# Editing a nanobody against an actinomycete cupin domain

The starting design is a 119-residue nanobody (VHH) that sits against a cupin domain from Actinomycetota, mainly through CDR2 and CDR3. All structures and binding effects described here come from computation, and none is a laboratory measurement.

Target sequence: MTEILDLSRTYLHLNESGAEQLPVDDQFWERVISGALPLPGWLVAVFEFPEADDGEQGDSEMHPLGDEVHLCLSGAMSAVLEYDTGTKVIDFAAGEACQVPRGTWHRLVARQPSRIVSFTFGTGTEHRAAG

Starting design: EVQLVESGGGLVQPGGSLRLSCAASGRTESIKAVGWFRQAPGQEREFVALIVITSGYTDYSDSAKGRFTISRDNAKNTVYLQMNSLKPEDTGVYFCAAAVFLPHPQIYWGQGTQVTVSS

Here is the predicted structure of the unmutated complex.
């Protein structure tokens, strides 16, 4: 039925014709840490970066099977893209979105307190130290 | 990035006790849950206990219930596993794991600490 959702507390997992609500509760984290949270499609979630430079020390990610889109709701963000040939930094701010193609190593860094909506096709995601 | 260092393992007699520690460093504020897992040689890693950092919720495997207690020291970014009434089948390498979600879940693992229960 029709509901109002806080996407920082309830993520949406999208399928072909609808959305499944994933409450970010104790059982969600239990499933995450045990490896029992299959996400075989698009995940829509709000993430908060409460301080400048949040994300700078984080690991990089790569989504081999799908793209990722980040819409900046407030603040100012950078996507740090890592290629064999070097690093590229893409700045985006409120109202703007950054699309990261599949297979691209990247991390997100806040330049000030920020909120984003992420659309992630995360099947097979890998992580590595930033660099 | 998050680093986890386990300590507290060792050799103990059946019926004895050990307290394992999992000390977190780096971006510890991003950690949402911590779990303990164990692995005996030739076996798959198995769940022992978890604690959700934000709520304090805990859960245990059937083999751990009533004997093991997971707890957290907020001031030291450390999670503990108190293991009482130890049995030989508790022998193995104990790993802590921390879950981070930004923007996709990532699990950081420690290097493990050996627990040996034998006479």
């Amino acid at each position: 039925m029709t509901e109002i959702l806080d996407l920082s507390r309830t993520y949406l997992h999208l399928n072909e014709s609808g959305a499944e609500q994933l409450p970010v509760d104790d059982q969600f984290w239990e499933r995450v840490i045990s490896g029992a949270l299959p996400l075989p499609g698009w995940l829509v979630a709000v993430f908060e970066f409460p301080e400048a430079d949040d994300g700078e020390q984080g690991d990089s990610e790569m989504h081999p099977l799908g793209d990722e889109v980040h819409l900046c709701l407030s603040g100012a963000m950078s996507a740090v893209l890592e290629y064999d040939t070097g690093t590229k930094v893409i700045d985006f701010a409120a109202g703007e979105a950054c699309q990261v193609p599949r297979g691209t190593w990247h991390r997100l860094v806040a330049r000030q307190p920020s909120r984003i909506v992420s659309f992630t096709f995360g099947t097979g995601t890998e992580h590595r130290a930033a660099g | 990035e998050v680093q986890l260092v386990e300590s507290g393992g060792g050799l103990v007699q059946p019926g004895g006790s050990l307290r394992l520690s999992c000390a977190a460093s780096g971006r510890t504020e991003s950690i949402k849950a911590v779990g303990w897992f164990r692995q005996a040689p030739g076996q798959e890693r198995e769940f022992v206990a978890l604690i959700v950092i934000t709520s304090g919720y805990t859960d245990y495997s059937d083999s751990a219930k009533g004997r093991f207690t997971i707890s957290r020291d907020n001031a030291k970014n450390t999670v503990y596993l108190q293991m009482n009434s130890l049995k030989p089948e508790d022998t193995g390498v104990y790993f802590c794991a921390a879950a981070v979600f930004l923007p996709h879940p990532q699990i950081y693992w420690g290097q493990g600490t050996q627990v040996t229960v034998s006479s």

Numbering is sequential along each chain, not by an antibody scheme. The binder's CDR2 lies along a target helix bearing Asp26, Trp29, Glu30 and Ile33. From CDR3, Ala97, Ala99 and Ile107 also meet Ile33, Phe101 rests among aromatic residues, and Gln106 and Tyr108 hydrogen-bond to the target's Asp59. Each variant is made from, and compared with, the best design so far, called the baseline.

## 1. Asp59Gly

The Asp59Gly variant, edited in CDR2, is predicted to bind neither better nor worse than the baseline. The binder's Asp59 lies near the target's Glu30, a pairing of like charges, whereas glycine makes no lasting contact. Any repulsion appears to cost little, and the baseline stays.

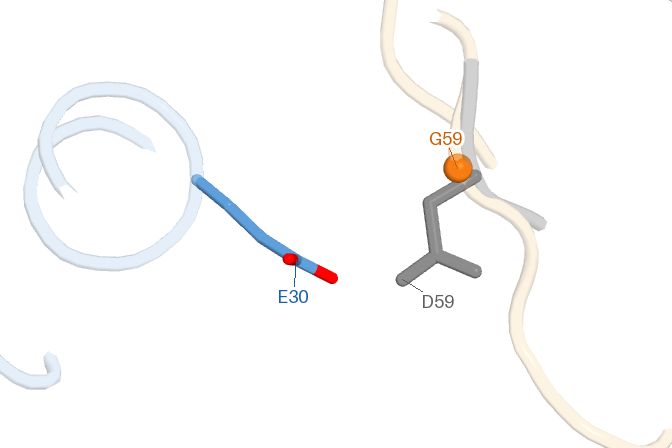
Asp59Gly beside the target's Glu30, with the old side chain in gray, the new in orange and target residues in blue. Throughout, dashed lines are the polar contacts of just the one model drawn; the text follows the consensus of the predictions, so the two can differ.

## 2. Ala33Asp and Phe101Met

For Ala33Asp in CDR1 with Phe101Met in CDR3, the predicted outcome is a large loss of affinity. Ala33 only grazes the target's Trp29 and Ile33, while Phe101 packs against its Tyr11, Phe28, Trp29, Leu43 and Phe47. The variant cannot be docked reliably, so its contacts are unknown. A charge beside a nonpolar surface could be costly, but the edits cannot be separated here, and neither is kept.

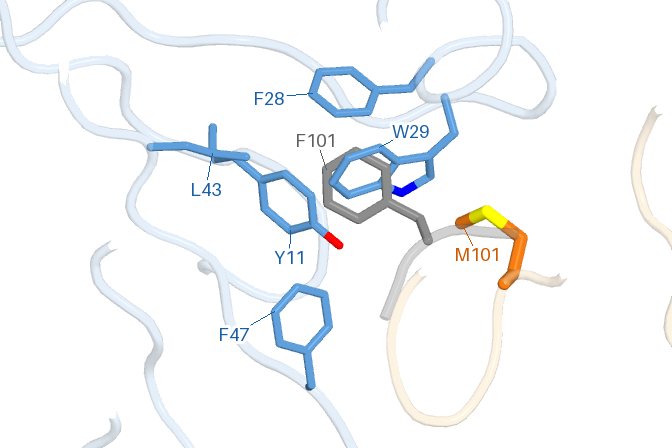
Phe101Met with the target's Tyr11, Phe28, Trp29, Leu43 and Phe47.

## 3. Val34His and Leu50Asp

Predicted affinity is maintained following Val34His in CDR1 and Leu50Asp in CDR2. Position 34 scarcely reaches the target's Ile33 with either side chain. Asp50 lies against the target's Glu30 and Ile33, as leucine does, but brings a like charge near Glu30. The binder shifts, its Ala33 gaining contact with Ile33 as its Phe37 loses it, which may accommodate the charge. The baseline is unchanged.

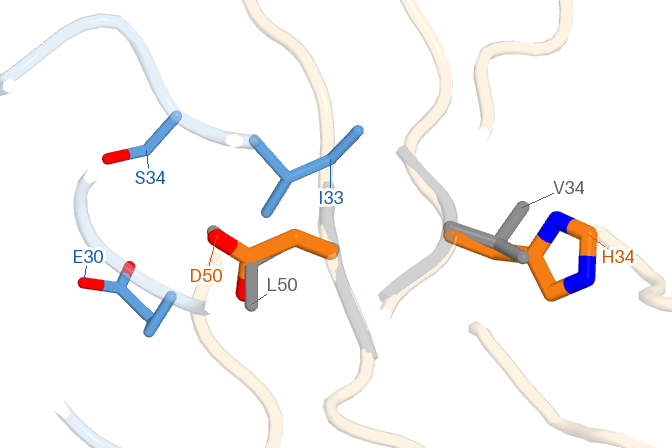
Leu50Asp and Val34His near the target's Glu30, Ile33 and Ser34, with the old binder laid onto the new pose.

## 4. Val52Asn and Phe101Ala

The variant with Val52Asn in CDR2 and Phe101Ala is modelled as a worse binder than the baseline. Asn52 adds a hydrogen bond to the target's Asp26 but gives up valine's packing on Trp29. Ala101 reaches only Trp29, leaving the rest of the aromatic patch. Lost nonpolar packing is a plausible cause, though both edits remove some, and both are dropped.

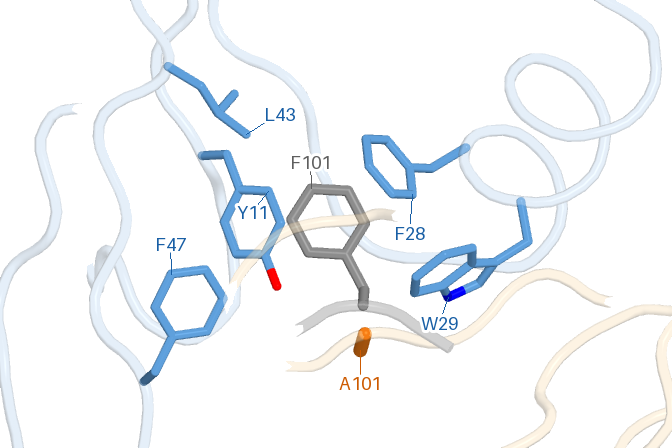
Phe101Ala with the target's Tyr11, Phe28, Trp29, Leu43 and Phe47.

## 5. Asp59Arg and Ala98Asp

For Asp59Arg with the CDR3 edit Ala98Asp, the prediction is essentially no change in affinity. Arg59 turns the like-charge pairing with the target's Glu30 into a salt bridge, while position 98 remains at the fringe of the target's Ile33. The edits could offset each other, but the glycine result also suggests that charge at binder position 59 matters little. Neither is retained.

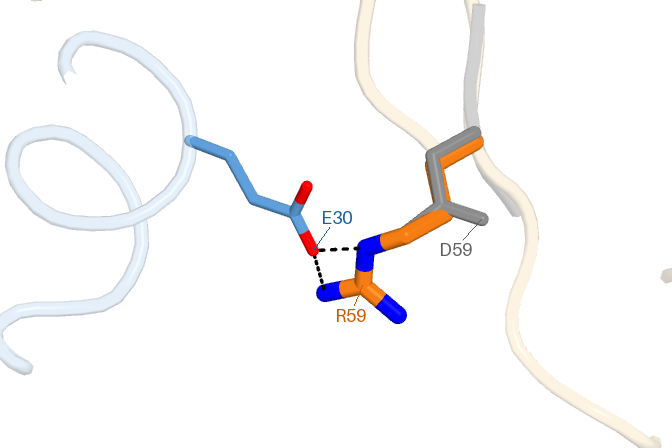
Asp59Arg beside the target's Glu30.

## 6. Tyr108Leu

Computed affinity holds level after Tyr108Leu in CDR3. Tyrosine packs against the target's Asp59 and hydrogen-bonds to it, whereas leucine has no persistent partner. The bond seems dispensable, perhaps because water can replace it, or because the binder's Ala99 compensates by reaching the target's Val32. The baseline keeps tyrosine.

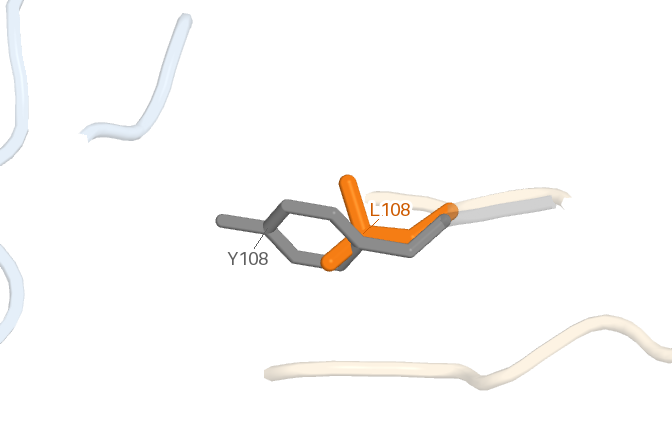
Tyr108Leu, with the old binder laid onto the new pose and no target residue close enough to be drawn.

## 7. Val34His and Ile107Asp

The variant combining Val34His with Ile107Asp in CDR3 is expected to bind worse than the baseline. His34 again makes only marginal contact. Ile107 covers the target's Val32 and Ile33, and aspartate loses both. Since His34 is tolerated in variant 3, the likelier cause is a carboxylate that cannot replace this hydrophobic packing. Both edits are discarded.

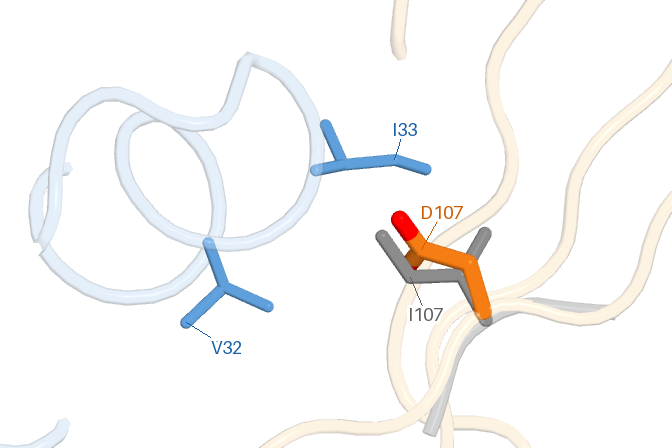
Ile107Asp with the target's Val32 and Ile33.

## 8. Ala97Tyr

For Ala97Tyr in CDR3, the predicted outcome is a large loss of affinity. Alanine packs directly on the target's Ile33, and the tyrosine variant has no dependable placement on the target. There is probably too little room for a ring against the helix, so alanine stays.

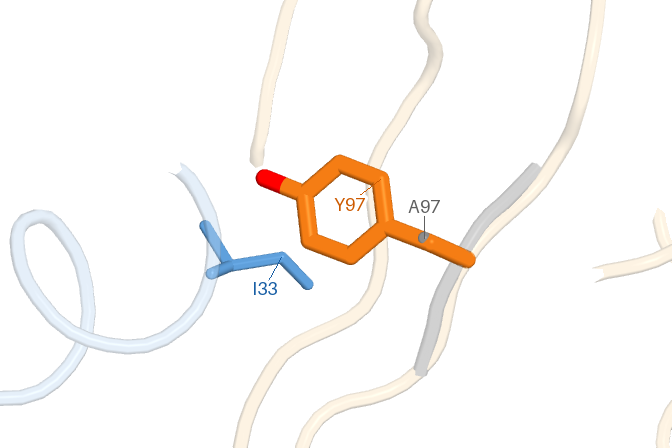
Ala97Tyr beside the target's Ile33, with the variant laid onto the earlier design's pose.

## 9. Gly26Thr and Ser30Tyr

Predicted affinity increases following Gly26Thr and Ser30Tyr, both in CDR1. Neither original residue holds a contact. Thr26 now hydrogen-bonds to the backbone of the target's Gln57, and Tyr30 packs on its Phe47 and hydrogen-bonds to its Asp53. The binder's framework residue Val2 also engages the target's Gly58 and Asp59. Together the edits appear to extend the interface along this loop, and the variant becomes the baseline.

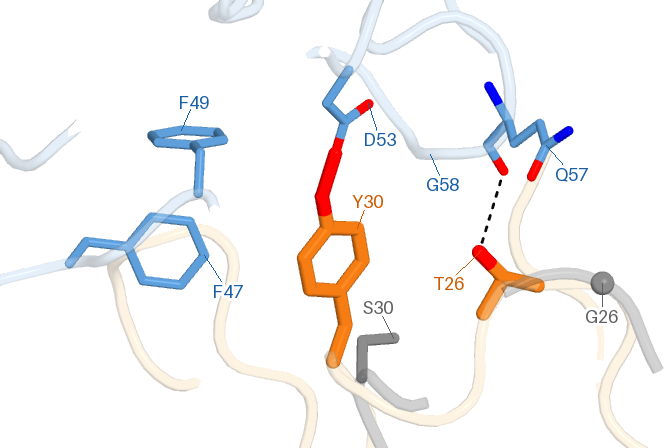
Ser30Tyr and Gly26Thr with the target's Phe47, Phe49, Asp53, Gln57 and Gly58.

## 10. Phe101Glu and Tyr108Lys

The Phe101Glu and Tyr108Lys variant is predicted to be a worse binder than the baseline. Glu101 keeps contact with the target's Tyr11, Trp29 and Phe47 and adds a hydrogen bond to Tyr11. Lys108 trades tyrosine's hydrogen bond to the target's Asp59 for a salt bridge and loses its packing on His127. The binder's Arg27 also loses salt bridges to the target's Glu51 and Asp53. Burying a charge among aromatic rings may outweigh the new bonds, although the effects are not separable. Neither edit is kept.

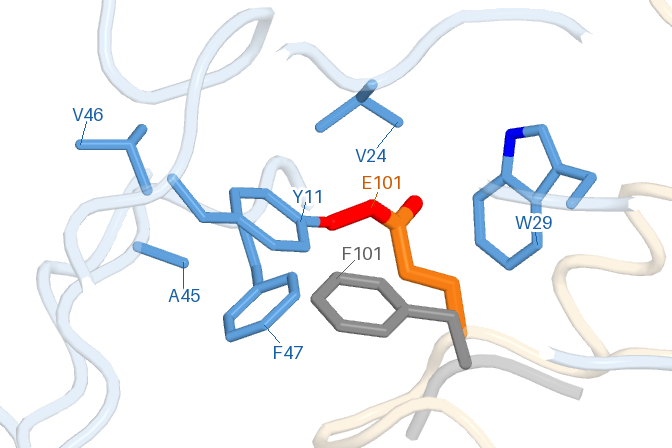
Phe101Glu among target residues including Tyr11, Trp29 and Phe47.

## 11. Tyr57His and Phe101Met

For Tyr57His in CDR2 with Phe101Met, the predicted outcome is a gain of affinity. His57 preserves the packing on the target's Asp26 and adds a hydrogen bond to Glu30. Met101, flexible and nonpolar, keeps phenylalanine's contacts with Tyr11, Trp29 and Phe47. Neither edit can be credited alone, and both enter the baseline. Because methionine is accommodated here, Ala33Asp becomes the likelier cause of the loss in variant 2.

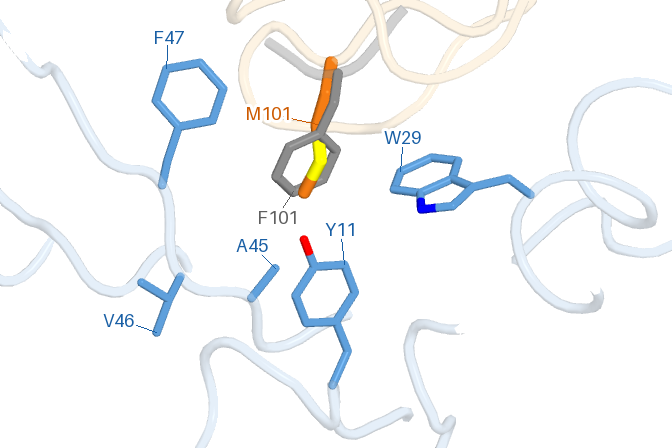
Phe101Met among target residues including Tyr11, Trp29 and Phe47.

## 12. Thr26Gly

Modelled affinity decreases following Thr26Gly, which restores the starting residue. The hydrogen bond to the target's Gln57 backbone disappears, and the binder's Val2 loses its hold on the target's Gly58 and Asp59. This isolated edit shows that threonine contributes in the model, probably by anchoring CDR1 to the loop. Thr26 stays.

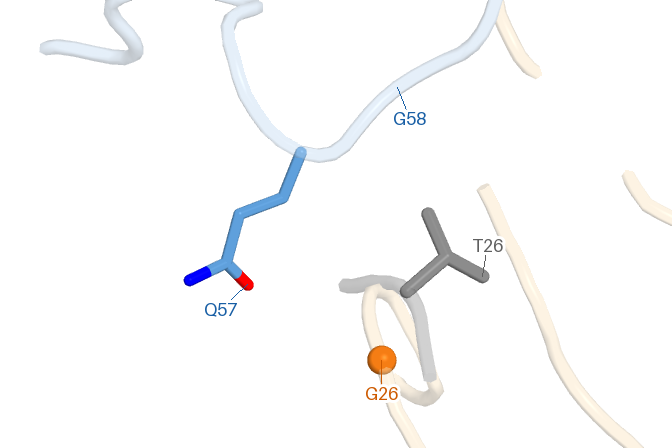
Thr26Gly beside the target's Gln57 and Gly58.

## 13. Pro103Ala

The Pro103Ala variant, edited in CDR3, is computed to be a better binder than the baseline. Proline packs on the target's Phe47, His70 and Leu108. Alanine keeps only Phe47 but forms a backbone hydrogen bond to the target's Glu61. Proline has no amide hydrogen and restricts the chain, so its removal plausibly permits this bond. Elsewhere, the binder's Val2 moves to the target's His127, and Thr26 bonds to the target's Asp59. Ala103 is carried forward.

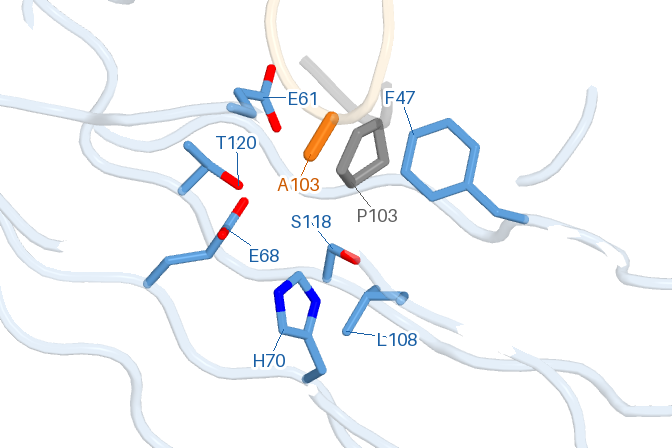
Pro103Ala among target residues including Phe47, Glu61, His70 and Leu108.

## 14. Tyr30His

For Tyr30His, the prediction is about the same affinity. In this baseline, Tyr30 lies against the target's Gly58 and Asp59. Histidine loses Gly58 but keeps Asp59 and hydrogen-bonds to it. The exchange appears even, and tyrosine remains.

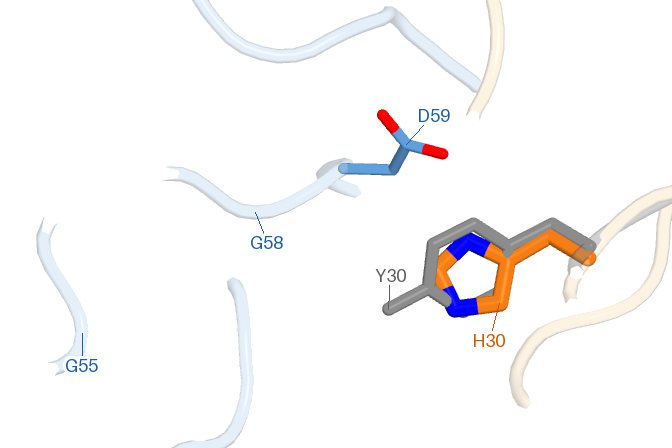
Tyr30His with the target's Gly55, Gly58 and Asp59.

## 15. Gln106Thr

Predicted affinity is maintained following Gln106Thr in CDR3. Both residues hydrogen-bond to the backbone of the target's Thr125, suggesting that the shorter polar side chain serves equally well. The baseline keeps glutamine.

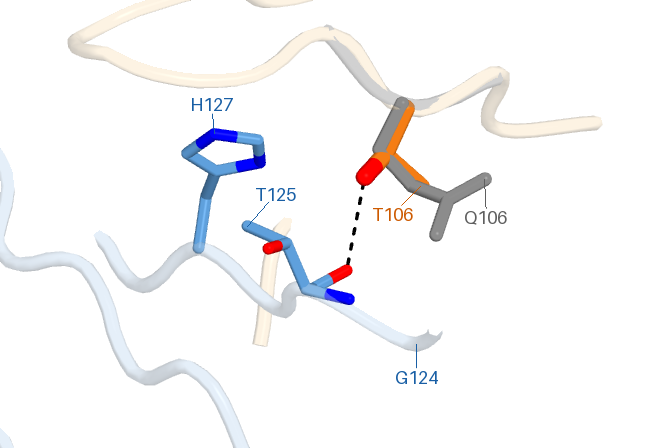
Gln106Thr with the target's Gly124, Thr125 and His127.

## The resulting design

The best design is variant 13, carrying Gly26Thr, Ser30Tyr, Tyr57His, Phe101Met and Pro103Ala. Its interface is modelled with confidence, and it is predicted to bind far better than the starting design.

Final design: EVQLVESGGGLVQPGGSLRLSCAASTRTEYIKAVGWFRQAPGQEREFVALIVITSGHTDYSDSAKGRFTISRDNAKNTVYLQMNSLKPEDTGVYFCAAAVMLAHPQIYWGQGTQVTVSS

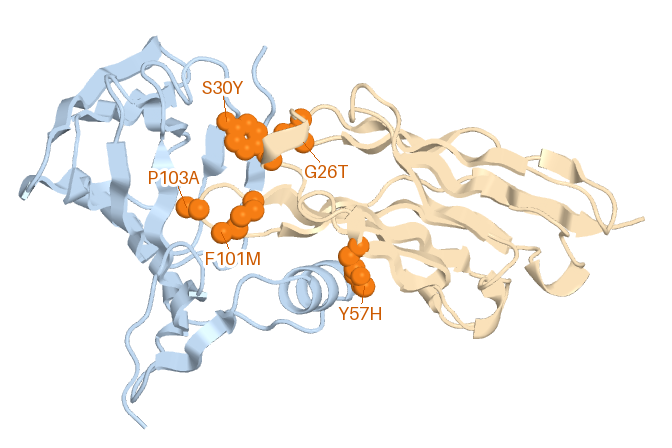
The whole final complex, with the target in pale blue, the binder in pale orange and side chains that differ from the start as orange spheres.

## What the target asks of a binder

The predictions favor nonpolar CDR3 side chains on the target's hydrophobic surfaces: a small alanine at binder position 97 against Ile33, isoleucine at 107 over Val32 and Ile33, and a sizeable residue such as methionine or phenylalanine at 101 against Tyr11, Trp29 and Phe47.

Around this core, they favor hydrogen bonding from the binder's Thr26 to the target's Gln57–Asp59 loop, and from the Ala103 backbone to the target's Glu61. A ring at binder position 30 and histidine at 57 also fit, though neither is shown to help on its own. Binder positions 59, 106 and 108 tolerate some change, and added salt bridges bring no evident gain.

The predictions argue against bulk at binder position 97, glycine at 26 and proline at 103. Less certainly, since these edits come in pairs, they also argue against alanine at 101 and acidic side chains at 33, 101 or 107, where the target presents a largely nonpolar face.